The target is a bacterial ArsR family transcriptional regulator: MDAAASALRALADPSRRRILTVVRDRPVAVGDIAEQVGMSQQAVSHHLRVLRDSGLVTEQRDRTRHLYVVRTDGLSAVREYLDDFWPAHLRALKSAAEASRG

The starting design is a 93-residue minibinder: SKKKIKKLIENFDPDNLDEFFQRVDLAGDEEAGGGGSPDTVADAVLFRIDVIEELLKYLRKTGDVIAAIDFKFSLIDFLDDLRDEFYEELRNQ

The predicted pose of the binder on its target:
Amino acid sequence: MDAAASALRALADPSRRRILTVVRDRPVAVGDIAEQVGMSQQAVSHHLRVLRDSGLVTEQRDRTRHLYVVRTDGLSAVREYLDDFWPAHLRALKSAAEASRG
Amino acid sequence: SKKKIKKLIENFDPDNLDEFFQRVDLAGDEEAGGGGSPDTVADAVLFRIDVIEELLKYLRKTGDVIAAIDFKFSLIDFLDDLRDEFYEELRNQ
């Protein structure tokens, strides 16, 4: 719960979700991320710190560069939480709508 | 309507969720026939729920976890609005 709550707060920011798309399939350096998402390197570095602290990205070193890539287990935890969240809300509304059909 | 749902999902753009929801709303209103009776209100709601359920299945099959998470965050406001509209429409009967 605490880990999932932290990751959910991190993902509420659309800019951080865009950054995750960039670093999903391979490690990417901060400068390349900044170029792809149209943000300053300072802003991207701040977002990456939040994502790392929330368990959603991991840092890899390539000689002198810091590269970032998605942590798949972190994303799966958030997906699992959201998958548990929606069925009850959808079921309740669906049942109410079906019952109102006369 | 399965055909209509399939077409909406084929045109899904994860980078423009507001437009997607607008298209879903328009399609739901067409399916309901635009009346104000309980049956048309329910049909509009049920169509939207059907689209949401099918899109979630589609996103799971494609393995695009980020798009699925993005969509699920956008559902919070959409479903709250849909639920409020549904009960308001029923109350006005």

The site is mostly helical. Binder helix 3 lies along target L90, L93, K94 and A97, while helix 4 runs from a patch around target L11, R17, L20 and L75, past W86, to S100. All structures and binding effects here are computed estimates that experiments would have to confirm.

The first mutant is D50→E in binder helix 3, where the aspartate only grazes target K94. In summary, the prediction is a neutral change. The glutamate finds no lasting partner, so the extra reach seems to add nothing. The starting design remains the baseline, the best so far, on which the next mutant is built.

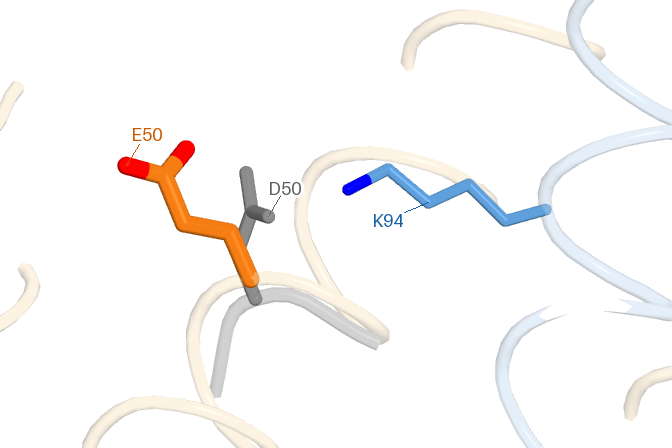
Binder D50→E near target K94, with the old side chain gray, the new one orange and target residues blue. Here and below, any dashes link polar atoms that lie close in one sampled model; the discussion ignores those that don't recur across predictions.

K72→M, in helix 4, replaces a lysine that rests against target L82 and W86 and forms a salt bridge with D83. This variant looks like a better binder than the baseline in the model. Methionine loses the salt bridge but keeps both packing partners, adds target R79 and makes a backbone hydrogen bond to W86. An uncharged side chain probably suits this largely hydrophobic spot better. M72 is carried forward.

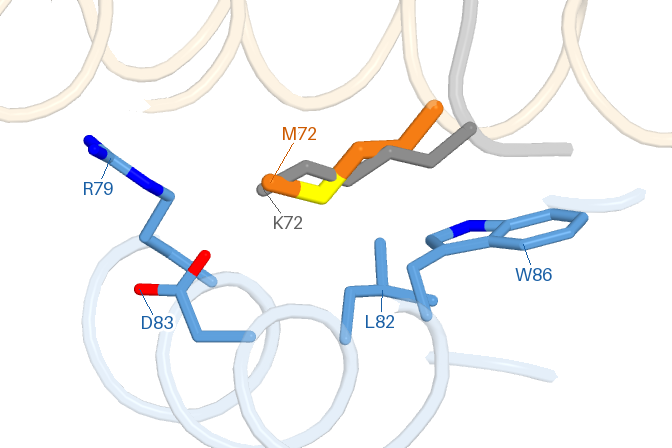
Binder K72→M among target R79, L82, D83 and W86.

The next mutant combines L46→E, V65→T and I69→Q. In helix 3, L46 touches target K94, A97 and E98; in helix 4, V65 touches target L75 and R79, and I69 meets target L11, V78 and L82. Following these substitutions, the design is expected to bind far less tightly, and it is dropped. No reliable bound arrangement emerges. Making three hydrophobic contact residues polar is the likely cause, though their shares can't be separated.

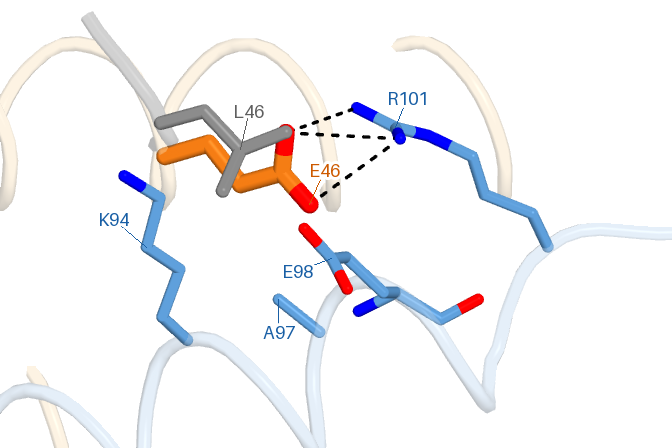
Binder L46→E beside target K94, A97, E98 and R101.

F73→I removes a helix 4 ring that contacts target L8, L11, A12 and R17. The computed verdict is a neutral change, so F73 stays. Isoleucine touches only target L8 and L11, which suggests that those leucines supply much of the useful packing here.

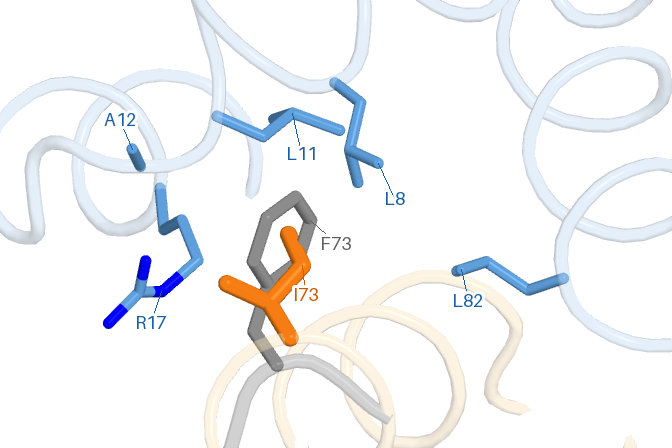
Binder F73→I with target L8, L11, A12, R17 and L82.

A42→K, L46→D and L90→Q come together. In helix 3, A42 sits on target A97, and L46 on target K94, A97 and E98; binder L90, in helix 4, meets target S100. The modelled variant looks like a worse binder than the baseline and is set aside. K42 reaches target A97, E98 and R101, but D46 only brushes K94 and Q90 has no stable partner. Binder D39, D43 and V45 also lose contacts. Lost leucine packing plausibly contributes, although no substitution is isolated.

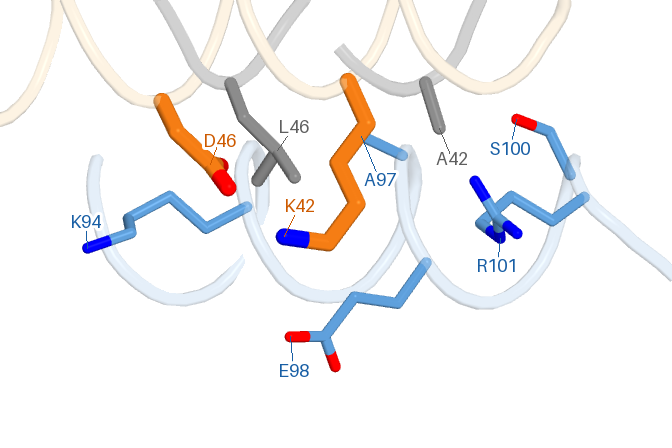
Binder A42→K and L46→D near target K94, A97, E98 and R101.

L56→Q changes a helix 3 leucine on the fringe of target W86 and L90. With it, the design is predicted to bind about as tightly as the baseline, which is retained. Glutamine makes the same glancing contacts, so this position probably contributes little.

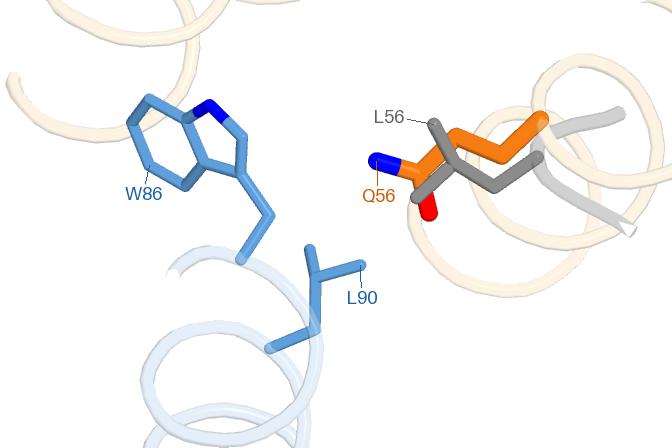
Binder L56→Q beside target W86 and L90.

V45→T puts a hydroxyl on a helix 3 side chain lying against target L93 and A97. The prediction comes out neutral, and V45 stays. Threonine keeps both contacts, presumably because it is shaped like valine, though binder D39 loses its hydrogen bond to the target G102 backbone.

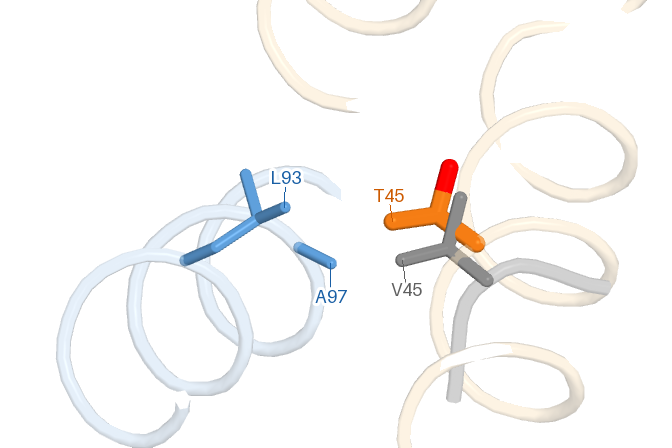
Binder V45→T against target L93 and A97.

V65→I enlarges the helix 4 valine that touches target L75 and R79. In the model, this variant looks neither better nor worse than the baseline, and it isn't kept. Isoleucine holds on to target L75 but loses R79, so the added carbon apparently finds nothing useful to fill.

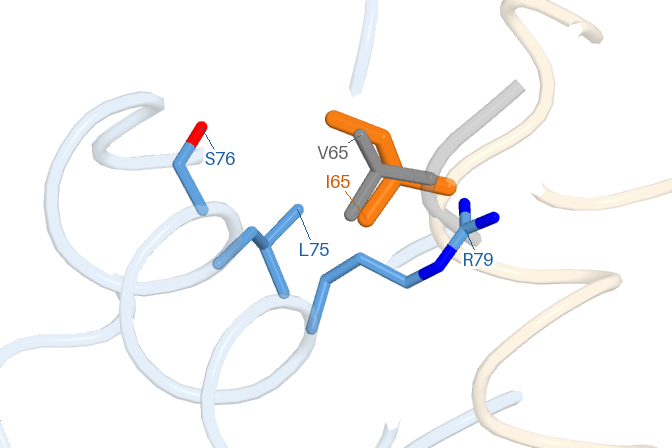
Binder V65→I near target L75, S76 and R79.

M72→A trims the methionine lying across target R79, L82 and W86. Following this substitution, binding is expected to be about as tight as before. Alanine still touches target L82 and W86 and keeps the backbone hydrogen bond. The earlier gain may therefore owe more to removing lysine than to methionine's length. The baseline keeps M72.

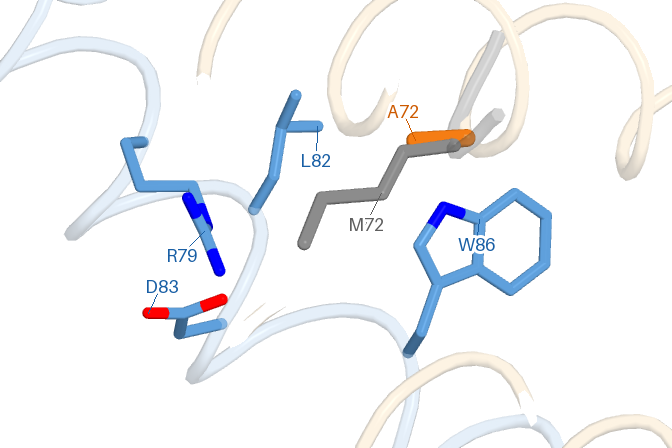
Binder M72→A among target R79, L82, D83 and W86.

I66→L, D70→S and S74→E all fall in helix 4. I66 contacts target L20, R24 and L75, D70 forms a salt bridge with target R17, and S74 has no regular partner. Taken together, they are a predicted improvement and become the baseline. L66 settles on target L20 and T21, and E74 takes over the R17 salt bridge while S70 only skims that arginine. Binder I69 gains target R79, and F73 gains target L82. Moving the acid one helical turn may let the helix seat better, but the credit belongs to the set.

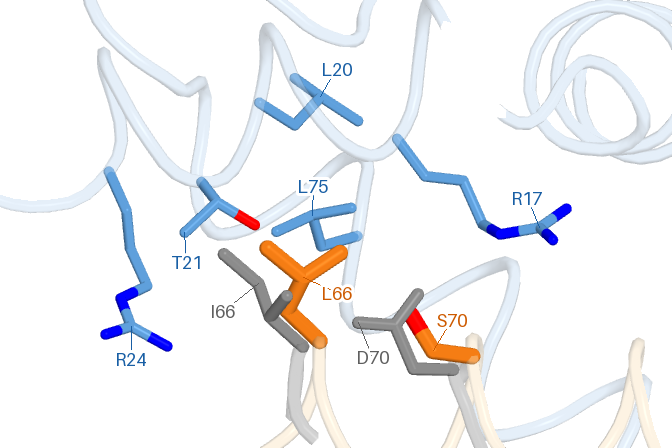
Binder I66→L and D70→S with target R17, L20, T21, R24 and L75.

Binder L82→Y replaces a helix 4 leucine that leans on target L93. The variant looks like a worse binder in the calculation and is discarded. Tyrosine makes no lasting target contact. Despite some new packing elsewhere, binder V45 loses target L93, binder L79 loses target L90, and M72 loses its hydrogen bond. The ring may be too bulky, disturbing its neighbours.

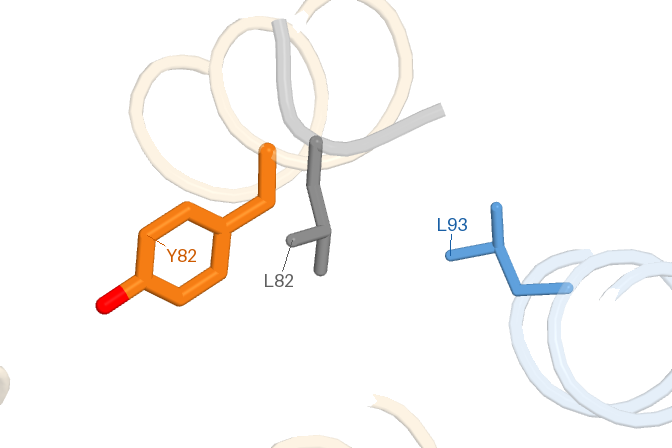
Binder L82→Y next to target L93.

L66→K puts a lysine where leucine touches target L20 and T21. After this substitution, the design is predicted to bind far less tightly, so L66 stays. The binder can't be placed with confidence. A likely reason is that lysine gives up hydrophobic packing while bringing positive charge near target R17 and R24.

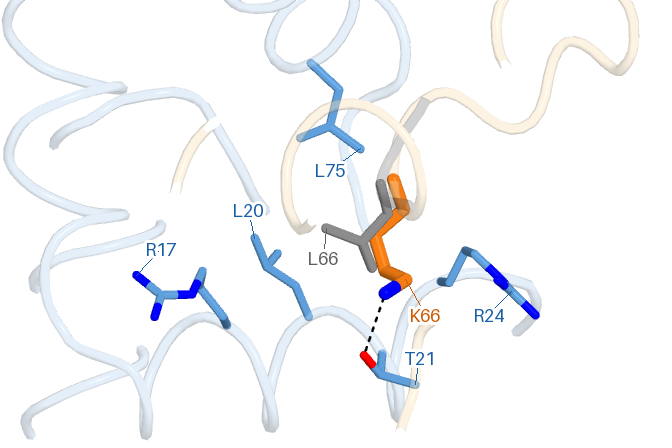
Binder L66→K near target R17, L20, T21 and R24.

F73→I returns on the current baseline, where the ring contacts target L8, L11, A12 and L82. The computed result is an improvement, and I73 is adopted. Isoleucine again touches just target L8 and L11, but binder L79 and F86 now gain contact with target L93. Since this substitution was neutral earlier, its value seems to depend on the changes at binder positions 66, 70 and 74, perhaps through how helix 4 sits.

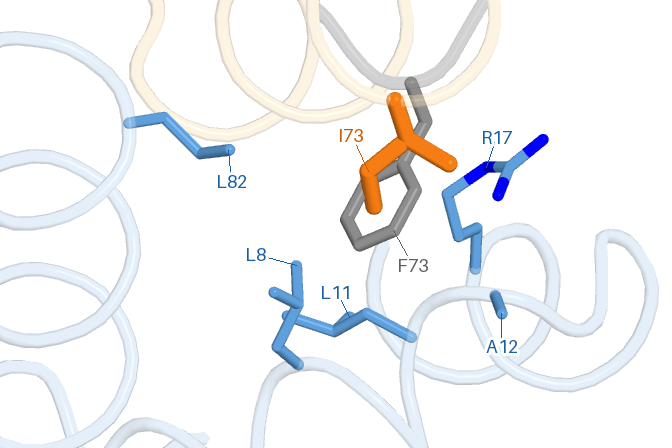
Binder F73→I with target L8, L11, A12, R17 and L82.

Next come I52→F, R60→L and I73→T. In helix 3, I52 touches target L90, and R60 pairs with target D83 while lying near the like-charged R79; I73 contacts target L8 and L11. This variant is modelled as a far worse binder than the baseline and is dropped. There is no trustworthy complex to inspect. Crowding at 52, a lost salt bridge and polarity at 73 could each contribute.

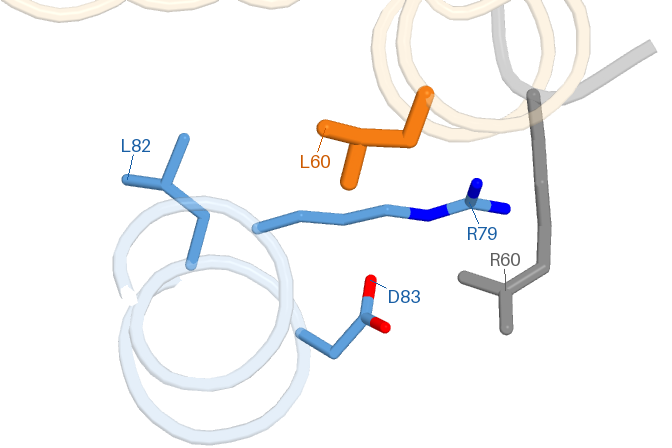
Binder R60→L beside target R79, L82 and D83.

Another mutant joins A42→K, D43→S and L66→F. A42 touches target A97 and R101, D43 forms a salt bridge with that arginine, and L66 meets target L20 and T21. Following these substitutions, binding is expected to be far weaker, and the baseline stands. K42 contacts target A97 and E98, and F66 adds target R24, but S43 has no partner and binder D39 and V45 lose their contacts. This end of helix 3 may be loosening. Both mutants containing K42 fare badly, though neither tests it alone.

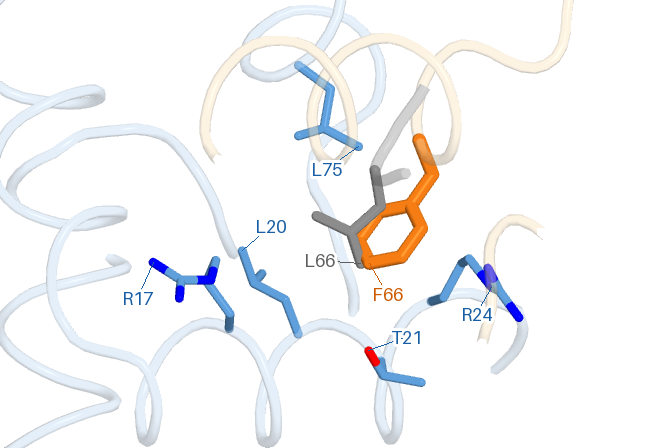
Binder L66→F near target R17, L20, T21 and R24.

Binder L79→Y alters a helix 4 leucine touching target W86, L90 and L93. In short, it is a predicted improvement, and Y79 joins the baseline. Tyrosine keeps those partners, adds target H89 and hydrogen bonds to its backbone. Unlike binder position 82, this one appears to offer both room for a ring and a partner for its hydroxyl.

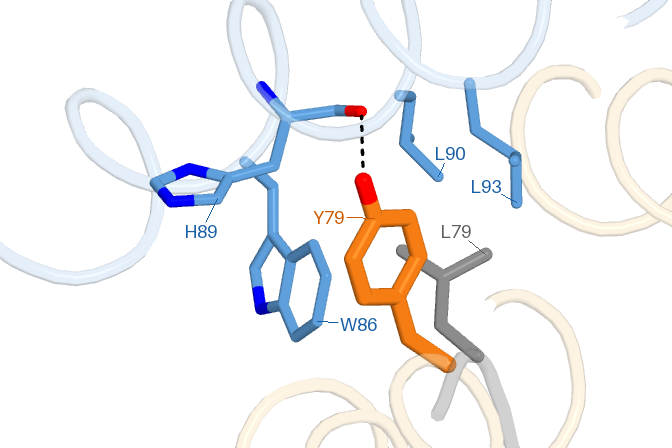
Binder L79→Y among target W86, H89, L90 and L93.

V65→I is tried on this baseline too, with valine still against target L75 and R79. The variant looks neither stronger nor weaker in the model, so V65 remains. Isoleucine keeps both contacts this time, again suggesting that valine is large enough.

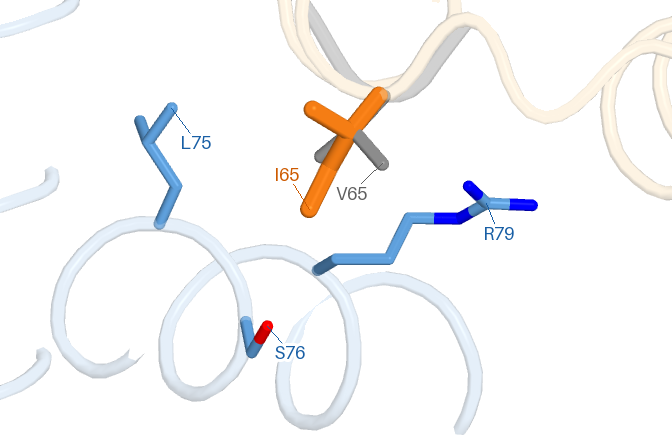
Binder V65→I near target L75, S76 and R79.

R60→D reverses a helix 3 charge that sits close to target R79. With this substitution, the design is expected to bind about as tightly as the baseline, and R60 is kept. Aspartate forms a salt bridge with target R79, while binder M72 loses contact with target D83. The contacts don't clearly explain why replacing repulsion with attraction brings no gain.

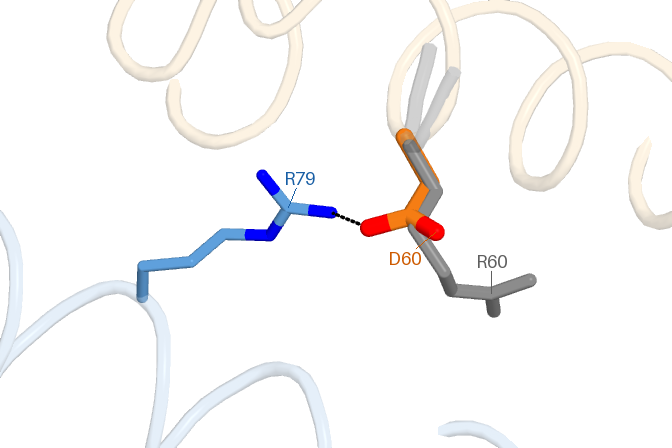
Binder R60→D beside target R79.

E31→A removes a helix 2 glutamate that has no consistent contact with the target. The computed outcome is a neutral change, and E31 stays. Alanine makes no contact either, as would be expected away from the interface.

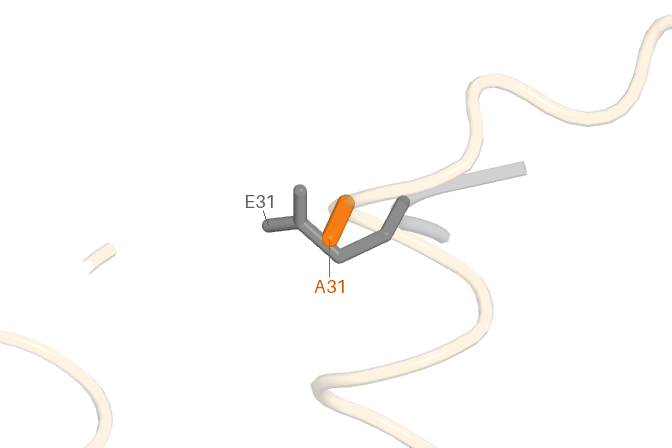
Binder E31→A, with no target residue close enough to be drawn.

The best design overall carries I66→L, D70→S, K72→M, F73→I, S74→E and L79→Y. It is predicted to bind far better than the start, with a confidently modelled interface.

Its sequence is: SKKKIKKLIENFDPDNLDEFFQRVDLAGDEEAGGGGSPDTVADAVLFRIDVIEELLKYLRKTGDVLAAISFMIELIDFYDDLRDEFYEELRNQ

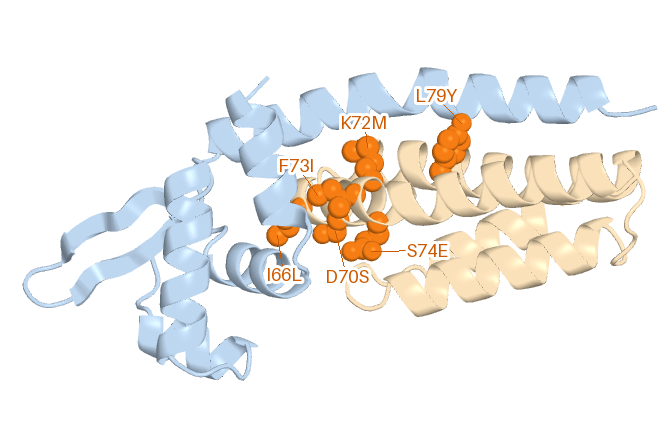
The final complex, with the target pale blue, the binder pale orange and side chains that differ from the start as orange spheres.

For this target, the predictions favor a hydrophobic face on binder helix 4. That means aliphatic side chains at 65, 66, 69 and 73, an uncharged residue such as methionine or alanine at 72, and leucine at 82. Binder position 79 does better as tyrosine, which reaches the target H89 backbone. Helix 3 adds nonpolar packing from A42, V45, L46, I49 and I52, with threonine tolerated at 45. Around this core, the favored design pairs acids with the target's basic residues: binder E74 with R17, D64 with R24, D50 and E53 with K94, and D43 with R101.

The predictions argue against lysine at binder position 66 or 72 and tyrosine at 82. They also disfavor combinations that make core hydrophobic residues polar or disturb the contacts around binder 42 and 43, while the single substitutions tried at 31, 50, 56 and 60 make little difference.